How do you grip a surface that is both greasy and positively charged? That was the problem posed by the ribonuclease P protein component of Candidatus Babela massiliensis, whose site sets nonpolar side chains among lysines and arginines.

Here was the target: MMDVKSLNVEEQVEENVSQFMHKIASKISKFQLKEIKELFKKSHTIYKASECEVRVAPRKNSFGKILLVIPKKVGSAPKRNLIRRRIKSIFYQEKLYLLQYDFIILCRKDILKLSFDELKNLLNNLTKKLN

And here was the starting minibinder, 94 residues long: DSEEDIAEFFEDPQDMIDFWEEVFEDNFPDFPPTEKPPGEPYAYDDDGRYYYYVEDPNGILVYYFRDSDGDRLRLTIEIVDGEPELISFEFYEN

Co-folded model of the target and the binder:
């Protein structure tokens, strides 16, 4: 399977694909109030442990979105921003927005114990079952 | 119903308050204020989003927020020792 960098090299020639990818990156965690209401109503838990709880709902848009919930008790603002940035990067890099699901991730304190690769593996493993 | 679904997900009420503060921050970069907001209620309507607030004599602030799709949220905030504390939320029509 071609990696993302190989696709990006080919995409330097095609501005439309670049704009689409930028649009997804900027919108995967942006929610309107109506979307938040429906997401919580239609979602169900697929993972619950000391590091996080993950819920999924049927995808509402042409791409999947992720609602990140990182309460202040999880850590300092810099640590919460790091977690937020890592999860968004993984969601985008692993193309989880192509799945037929929207996600809620409630972070808990133990998520800070995960390395970037461990977090990526967690999210990939959770989503393998969703198909 | 929607309020109950969201409140039940958050086992710790403070986590729900933290969540709503982040939602506001995504729409209004200067929210939440670290001090009691000055002046009169106001609204931003640049992209169809805005908020305004009403303060009662007891120092309770009620923020009214409309997102870009026109859906509405009401937040009740109490200023405690100079810090805003979100007390409750409600989705509403009109």

Every structure and outcome I describe was computed, and none was measured. Each trial changed the best binder so far, which I'll call the parent.

We began with D12P, and this variant was predicted to bind far less favorably than the parent. The loop aspartate had formed a salt bridge with target K73, whereas the variant could not be placed reliably. Proline removes the charge and restricts the backbone, and either could have mattered.

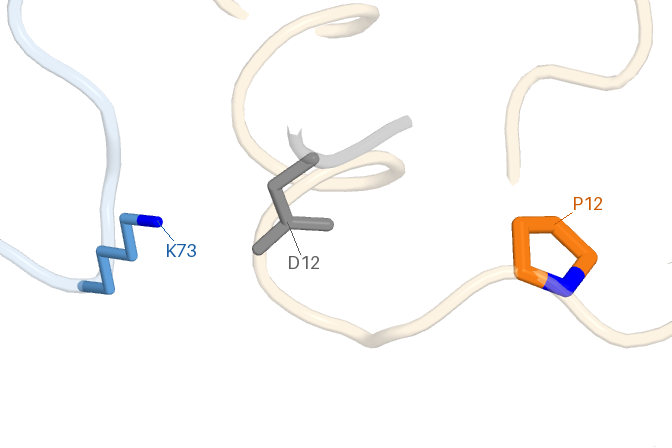
D12P on the parent's pose near target K73, with the old side chain gray, the new one orange and the target residue blue. Only one of the repeated predictions is pictured each time, with dashes for its possible hydrogen bonds; only those that persist from model to model count as bonds in the text.

F19A, when placed in the parent, shifted predicted binding unfavorably. From the binder's second helix, phenylalanine had reached target I36, L67 and V69. Alanine reached only V69, and binder D12 lost its bridge to target K73. A methyl group was probably too small for this nonpolar patch.

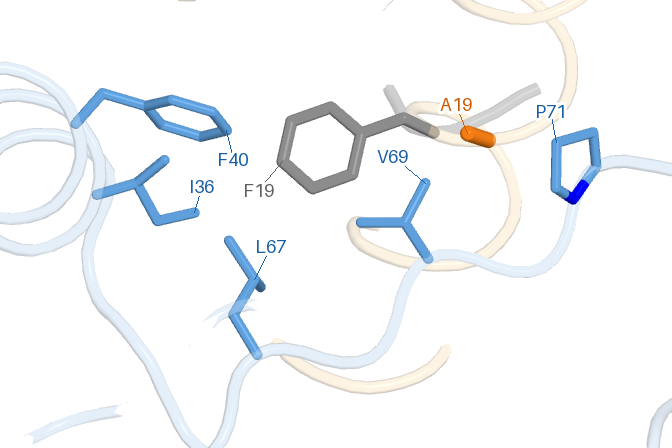
F19A with target I36, F40, L67, V69 and P71.

After F91Y, modeled binding remained comparable, and the parent was retained. Either ring, on the fifth strand, lay against target L33 and K37. Elsewhere, binder D5 gained bridges to target K37 and K41 while binder F9 and E11 gave up contacts, perhaps an even trade.

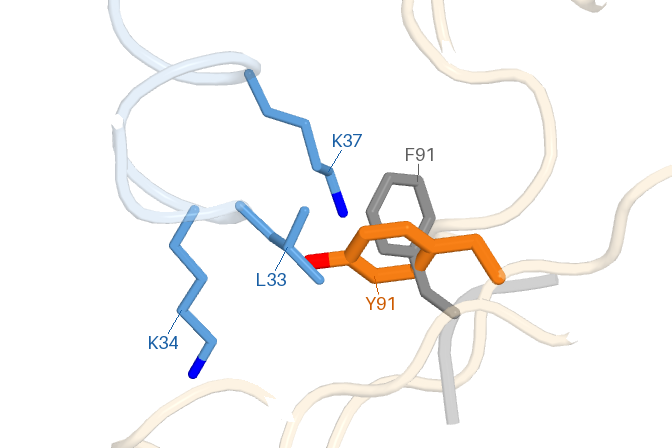
F91Y on the variant's pose, with target L33, K34 and K37.

Next to be modeled was F10M, and it appeared to impair binding severely. This loop phenylalanine had rested on target V69, and with methionine no dependable complex emerged. Both are nonpolar, so the ring's shape or rigidity may have mattered.

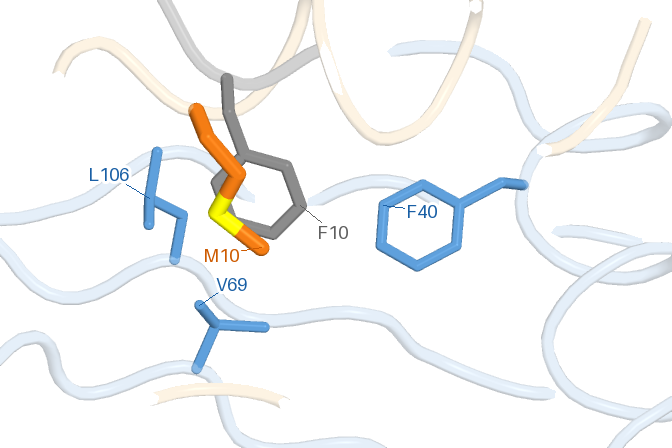
F10M with target F40, V69 and L106.

My reading of the prediction for D15N was that it greatly weakened binding. The aspartate, in the second helix, had touched target P71 and paired with target K73. Asparagine left the binder's placement uncertain despite its similar size, which suggested that the negative charge was important.

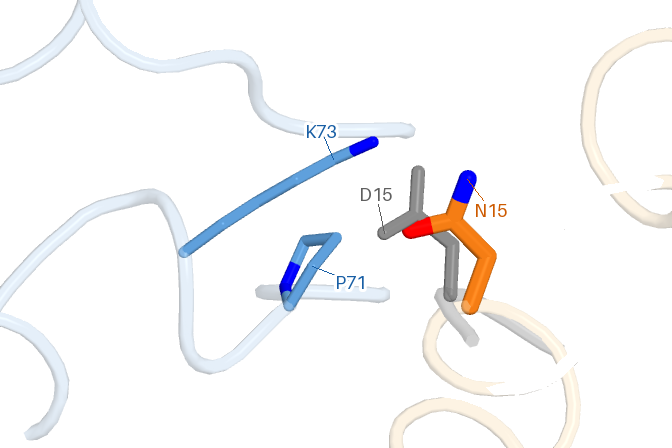
D15N with target P71 and K73.

The S2A/W20F/Y52L variant was predicted to bind more favorably and became the new parent. Alanine in the first helix kept serine's contact with target K37. Phenylalanine gave up tryptophan's contact with target I36, and binder position 52 had no steady target partner before or after. These contacts did not explain the gain, and no single change could take the credit.

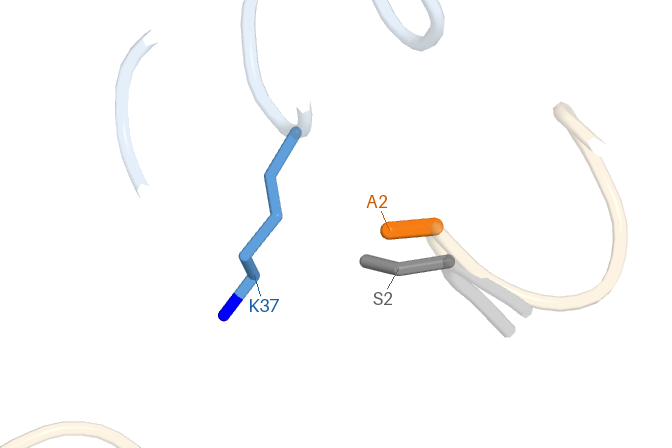
S2A with target K37.

D26R/F65N/L73M, placed in that parent, shifted computed binding sharply for the worse. The loop aspartate had made no lasting target contact, but arginine brought a positive charge close to target R84 and K88. Asparagine only grazed target L33, where phenylalanine had sat, while methionine kept leucine's contact there. Repulsion and poorer packing were both plausible causes.

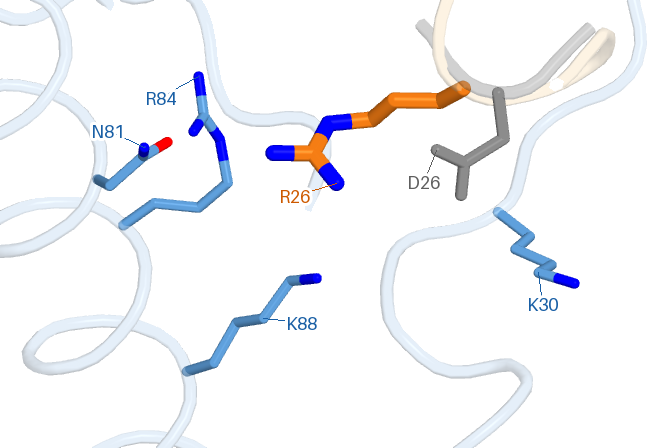
D26R with target K30, N81, R84 and K88.

Predicted binding after D5E deteriorated. In the first helix, the longer acid still touched target F40 and added a bridge to target R55. However, binder D18, F19 and D71 lost contact with target P71, F40 and L33, respectively. Apparently the new salt bridge did not pay for the disturbance.

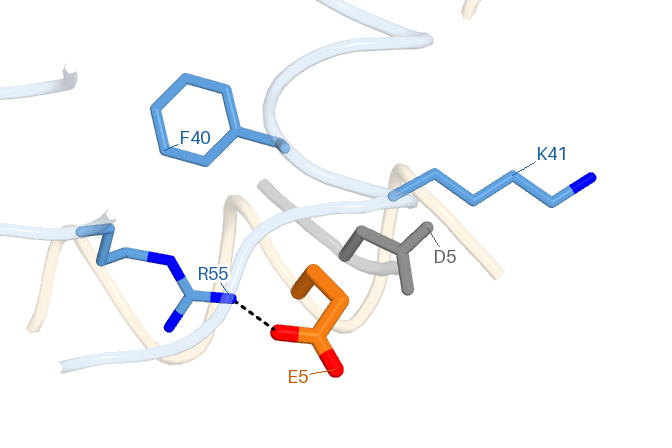
D5E with target F40, K41 and R55.

The next trial modeled L73Y, which appeared to impair binding badly. Like leucine, tyrosine met target L33 from the fourth strand. But binder D67 lost its hydrogen bond to that residue's backbone, and binder S68 lost its own to target Q32. The bulkier ring may have pushed these polar partners apart.

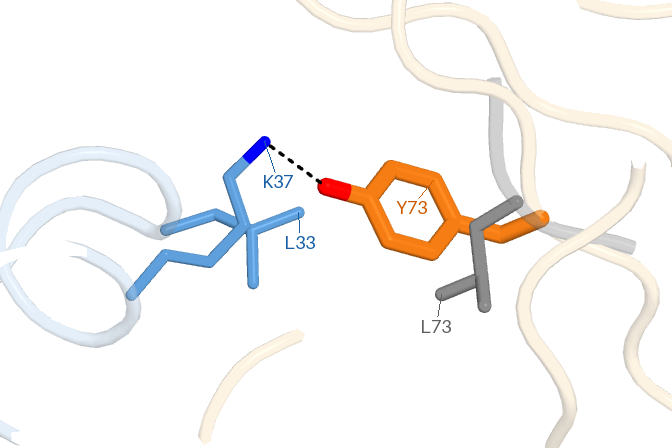
L73Y on the variant's pose, with target L33 and K37.

I took from the calculation that F9V/E21S/D67P weakened binding greatly. Phenylalanine had spanned target F40, E53, R55, I104 and L106, glutamate had paired with target K72, and aspartate had hydrogen-bonded to the backbone of target L33. The variant had no trustworthy placement, and I could not divide the blame among a smaller side chain, lost charge and proline in a strand.

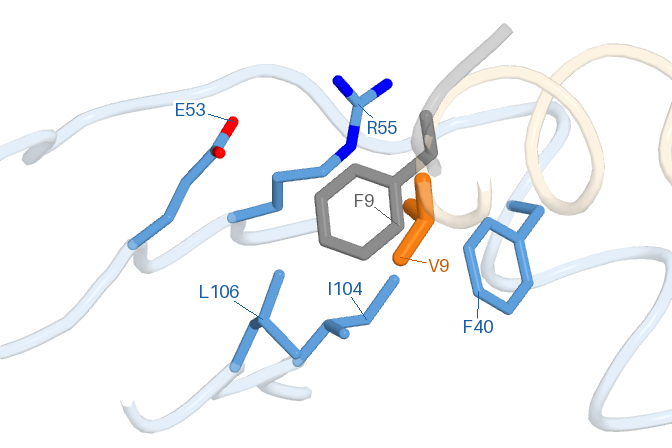
F9V on the parent's pose, with target F40, E53, R55, I104 and L106.

In complex with the target, E11Y/D26N/L73V was computed to bind much less favorably than the parent. Tyrosine exchanged a loop salt bridge with target K48 for a glancing touch on target R108. Binder position 26 still had no steady partner, and valine stayed on target L33. The binder also shifted on the target, so the missing bridge may have been only part of the cost.

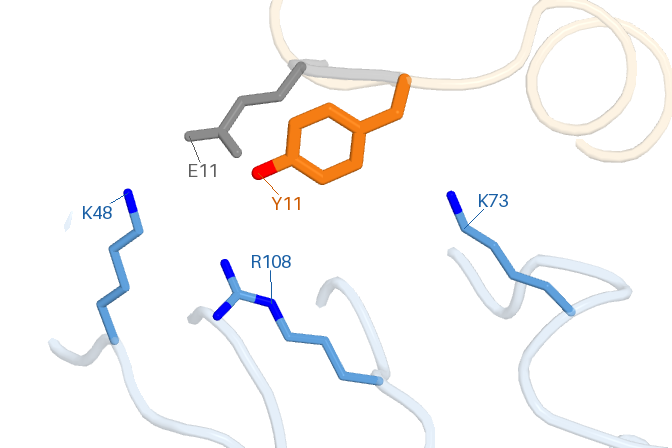
E11Y with target K48, K73 and R108.

Putting D5T into the parent moved predicted binding unfavorably. Threonine stayed against target F40, but binder E93 lost its bridge to target K37. As with D5E, binder D18 left target P71 and binder F19 left target F40. Since glutamate had kept the charge and also fallen short, aspartate's particular shape probably counted.

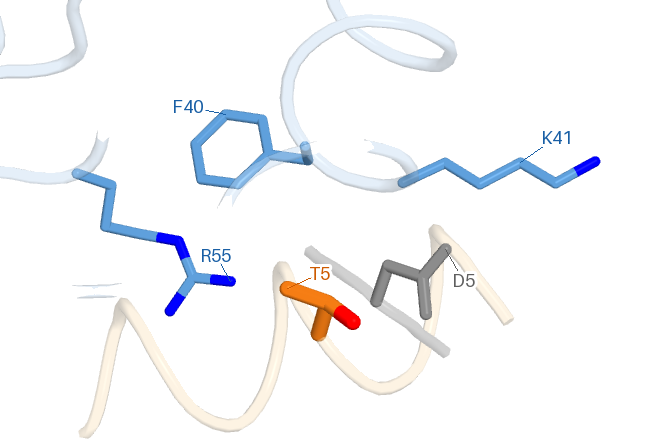
D5T with target F40, K41 and R55.

Computed binding after D15Q/L73K/F91M deteriorated steeply, leaving no convincing arrangement of the complex. The changes neutralized a partner of target K73, put a charge where leucine had met target L33, and removed the ring lying on target L33 and K37. The first echoed D15N, though any of them could have contributed.

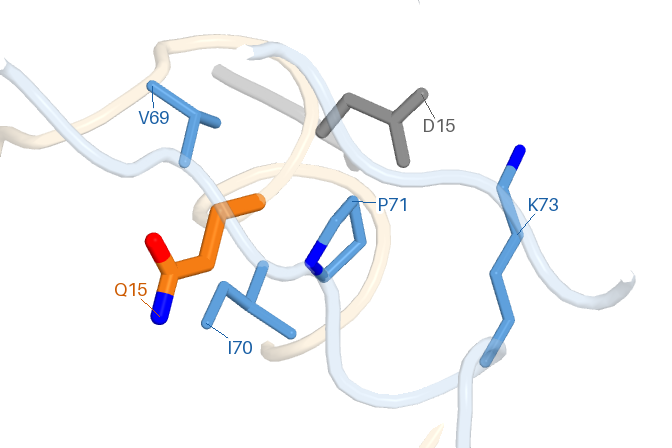
D15Q with target V69, I70, P71 and K73.

When F19H was modeled, it appeared to impair binding heavily. In this parent, phenylalanine had nestled against target F40, L67 and V69, while histidine gave no reliable binding geometry. Its ring nitrogens favor hydrogen-bond partners, which these nonpolar side chains could not offer, and that was a likely cause.

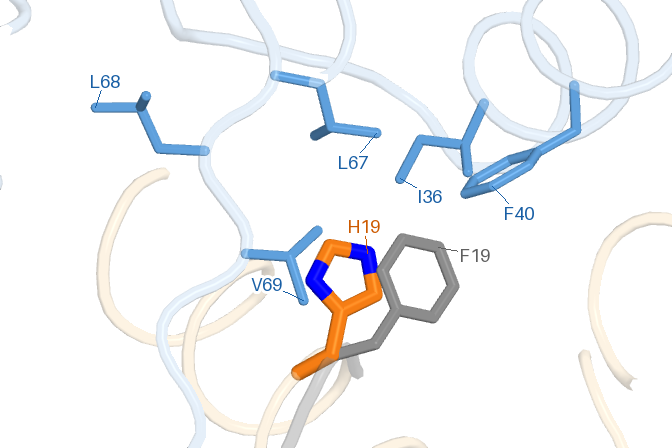
F19H with target I36, F40, L67, L68 and V69.

Going by the prediction, E93D strengthened binding, and it was carried forward. Both acids bridged from the binder's tail to target K37. A shorter side chain might lose less freedom on pairing, but the contacts themselves offered no explanation.

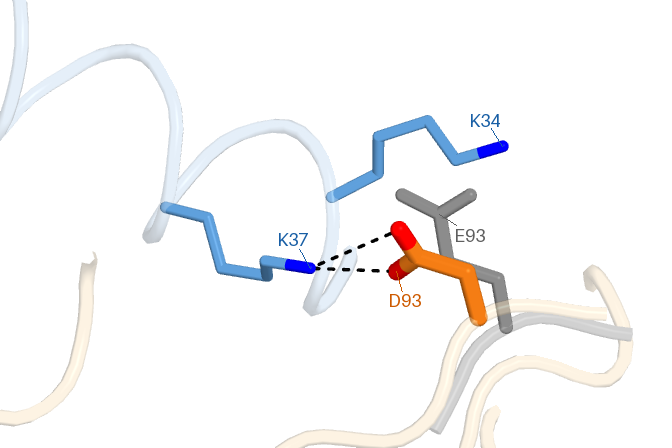
E93D with target K34 and K37.

The F19M variant was predicted to bind more favorably than that parent and replaced it. Phenylalanine had touched target I36, L67 and V69, and methionine exchanged I36 for target F40. Binder D18 traded target K72 for I70, and binder E22 gained a bridge to target K88, although binder D93 lost its bridge. Larger than alanine, less polar than histidine and more flexible than phenylalanine, methionine may have molded itself better to the patch.

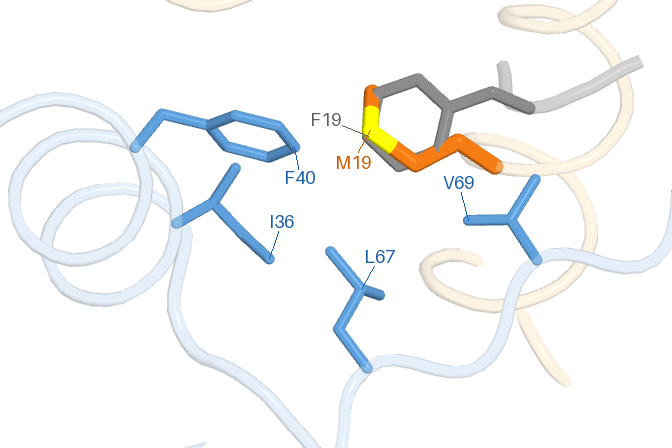
F19M with target I36, F40, L67 and V69.

F31Y, introduced into the new parent, shifted modeled binding very unfavorably. Neither version of this binder loop residue made steady contact with the target, yet binder E11 and E22 lost their bridges to target K48 and K88. The added hydroxyl may have acted indirectly, through the binder's own fold.

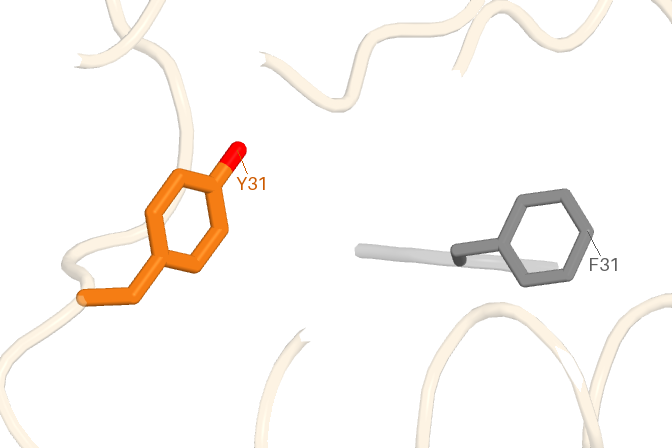
F31Y on the variant's pose, with no target residue near enough to draw.

After R49P, predicted binding deteriorated drastically. The second-strand arginine had hydrogen-bonded to the backbone of target F31, despite the like charge of target K30 nearby. Proline removed that repulsion but held no target contact, and with no backbone amide hydrogen it may also have unsettled the strand.

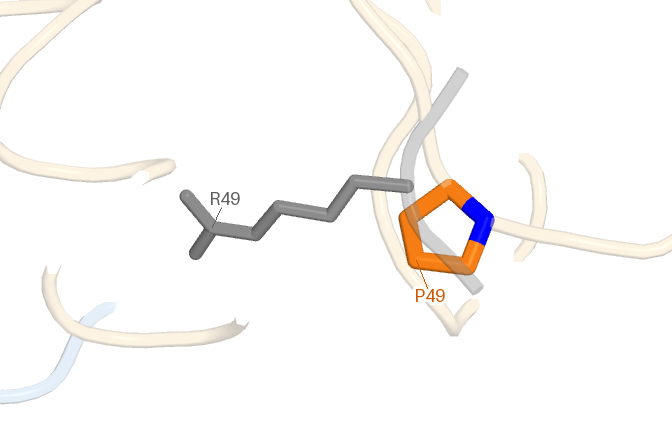
R49P on the variant's pose, with no target residue near enough to draw.

Then D5E/I77V/Y92I was modeled, and it appeared to impair binding greatly. Glutamate swapped aspartate's contact with target F40 for a bridge to target R55, while the other changed positions had no steady target partners before or after. The bridges to target K48 and K88 disappeared. D5E had been unfavorable alone in an earlier parent, but its share here was unclear.

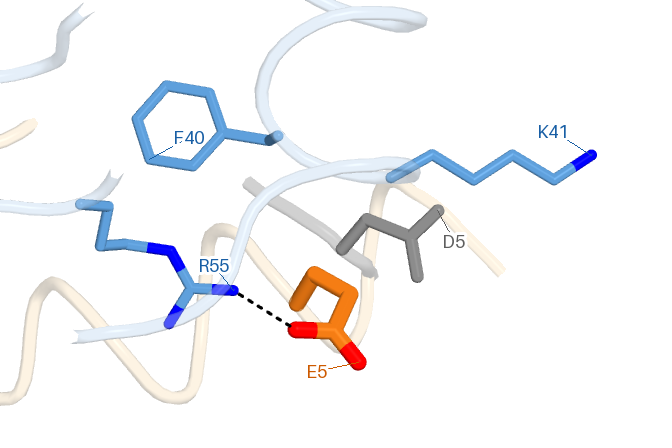
D5E with target F40, K41 and R55.

The best design overall thus carried S2A/F19M/W20F/Y52L/E93D. It was predicted to bind far better than the starting design, with a confidently modeled interface.

Here was its sequence: DAEEDIAEFFEDPQDMIDMFEEVFEDNFPDFPPTEKPPGEPYAYDDDGRYYLYVEDPNGILVYYFRDSDGDRLRLTIEIVDGEPELISFEFYDN

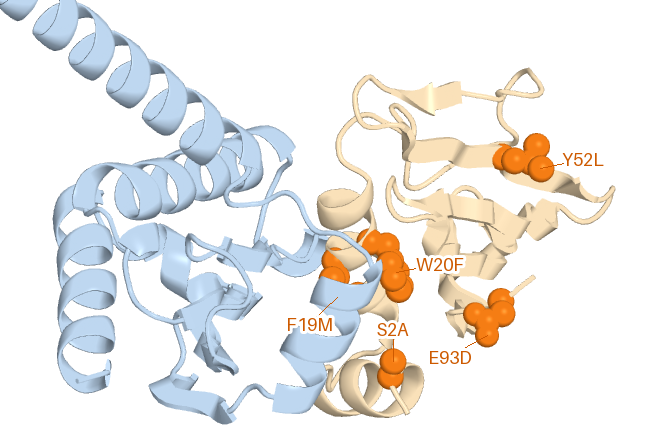
The final complex, with the target pale blue, the binder pale orange and side chains that differ from the start as orange spheres.

So what did this target want? The predictions favored a nonpolar center, with binder I6, F9, F10 and M19 gathered around target F40 and the neighboring strands. Binder position 10 preferred its ring to methionine, while position 19 did best with a sizable, flexible, nonpolar chain. Target L33 was covered by binder F65, L73 and F91, the last of which tolerated tyrosine, with hydrogen bonds from binder R49, D67 and S68 close by.

Around those patches, the predictions favored acids facing the target's bases: binder E11 for target K48, binder D12 and D15 for target K73, and binder E22 for target R84 and K88, with D15 the most cleanly tested. At binder positions 5 and 93, they preferred aspartate to glutamate. They argued against a small or polar residue at binder position 19, tyrosine at 31 or 73, proline at 12 or 49, and accepting a new salt bridge at the expense of the surrounding fit.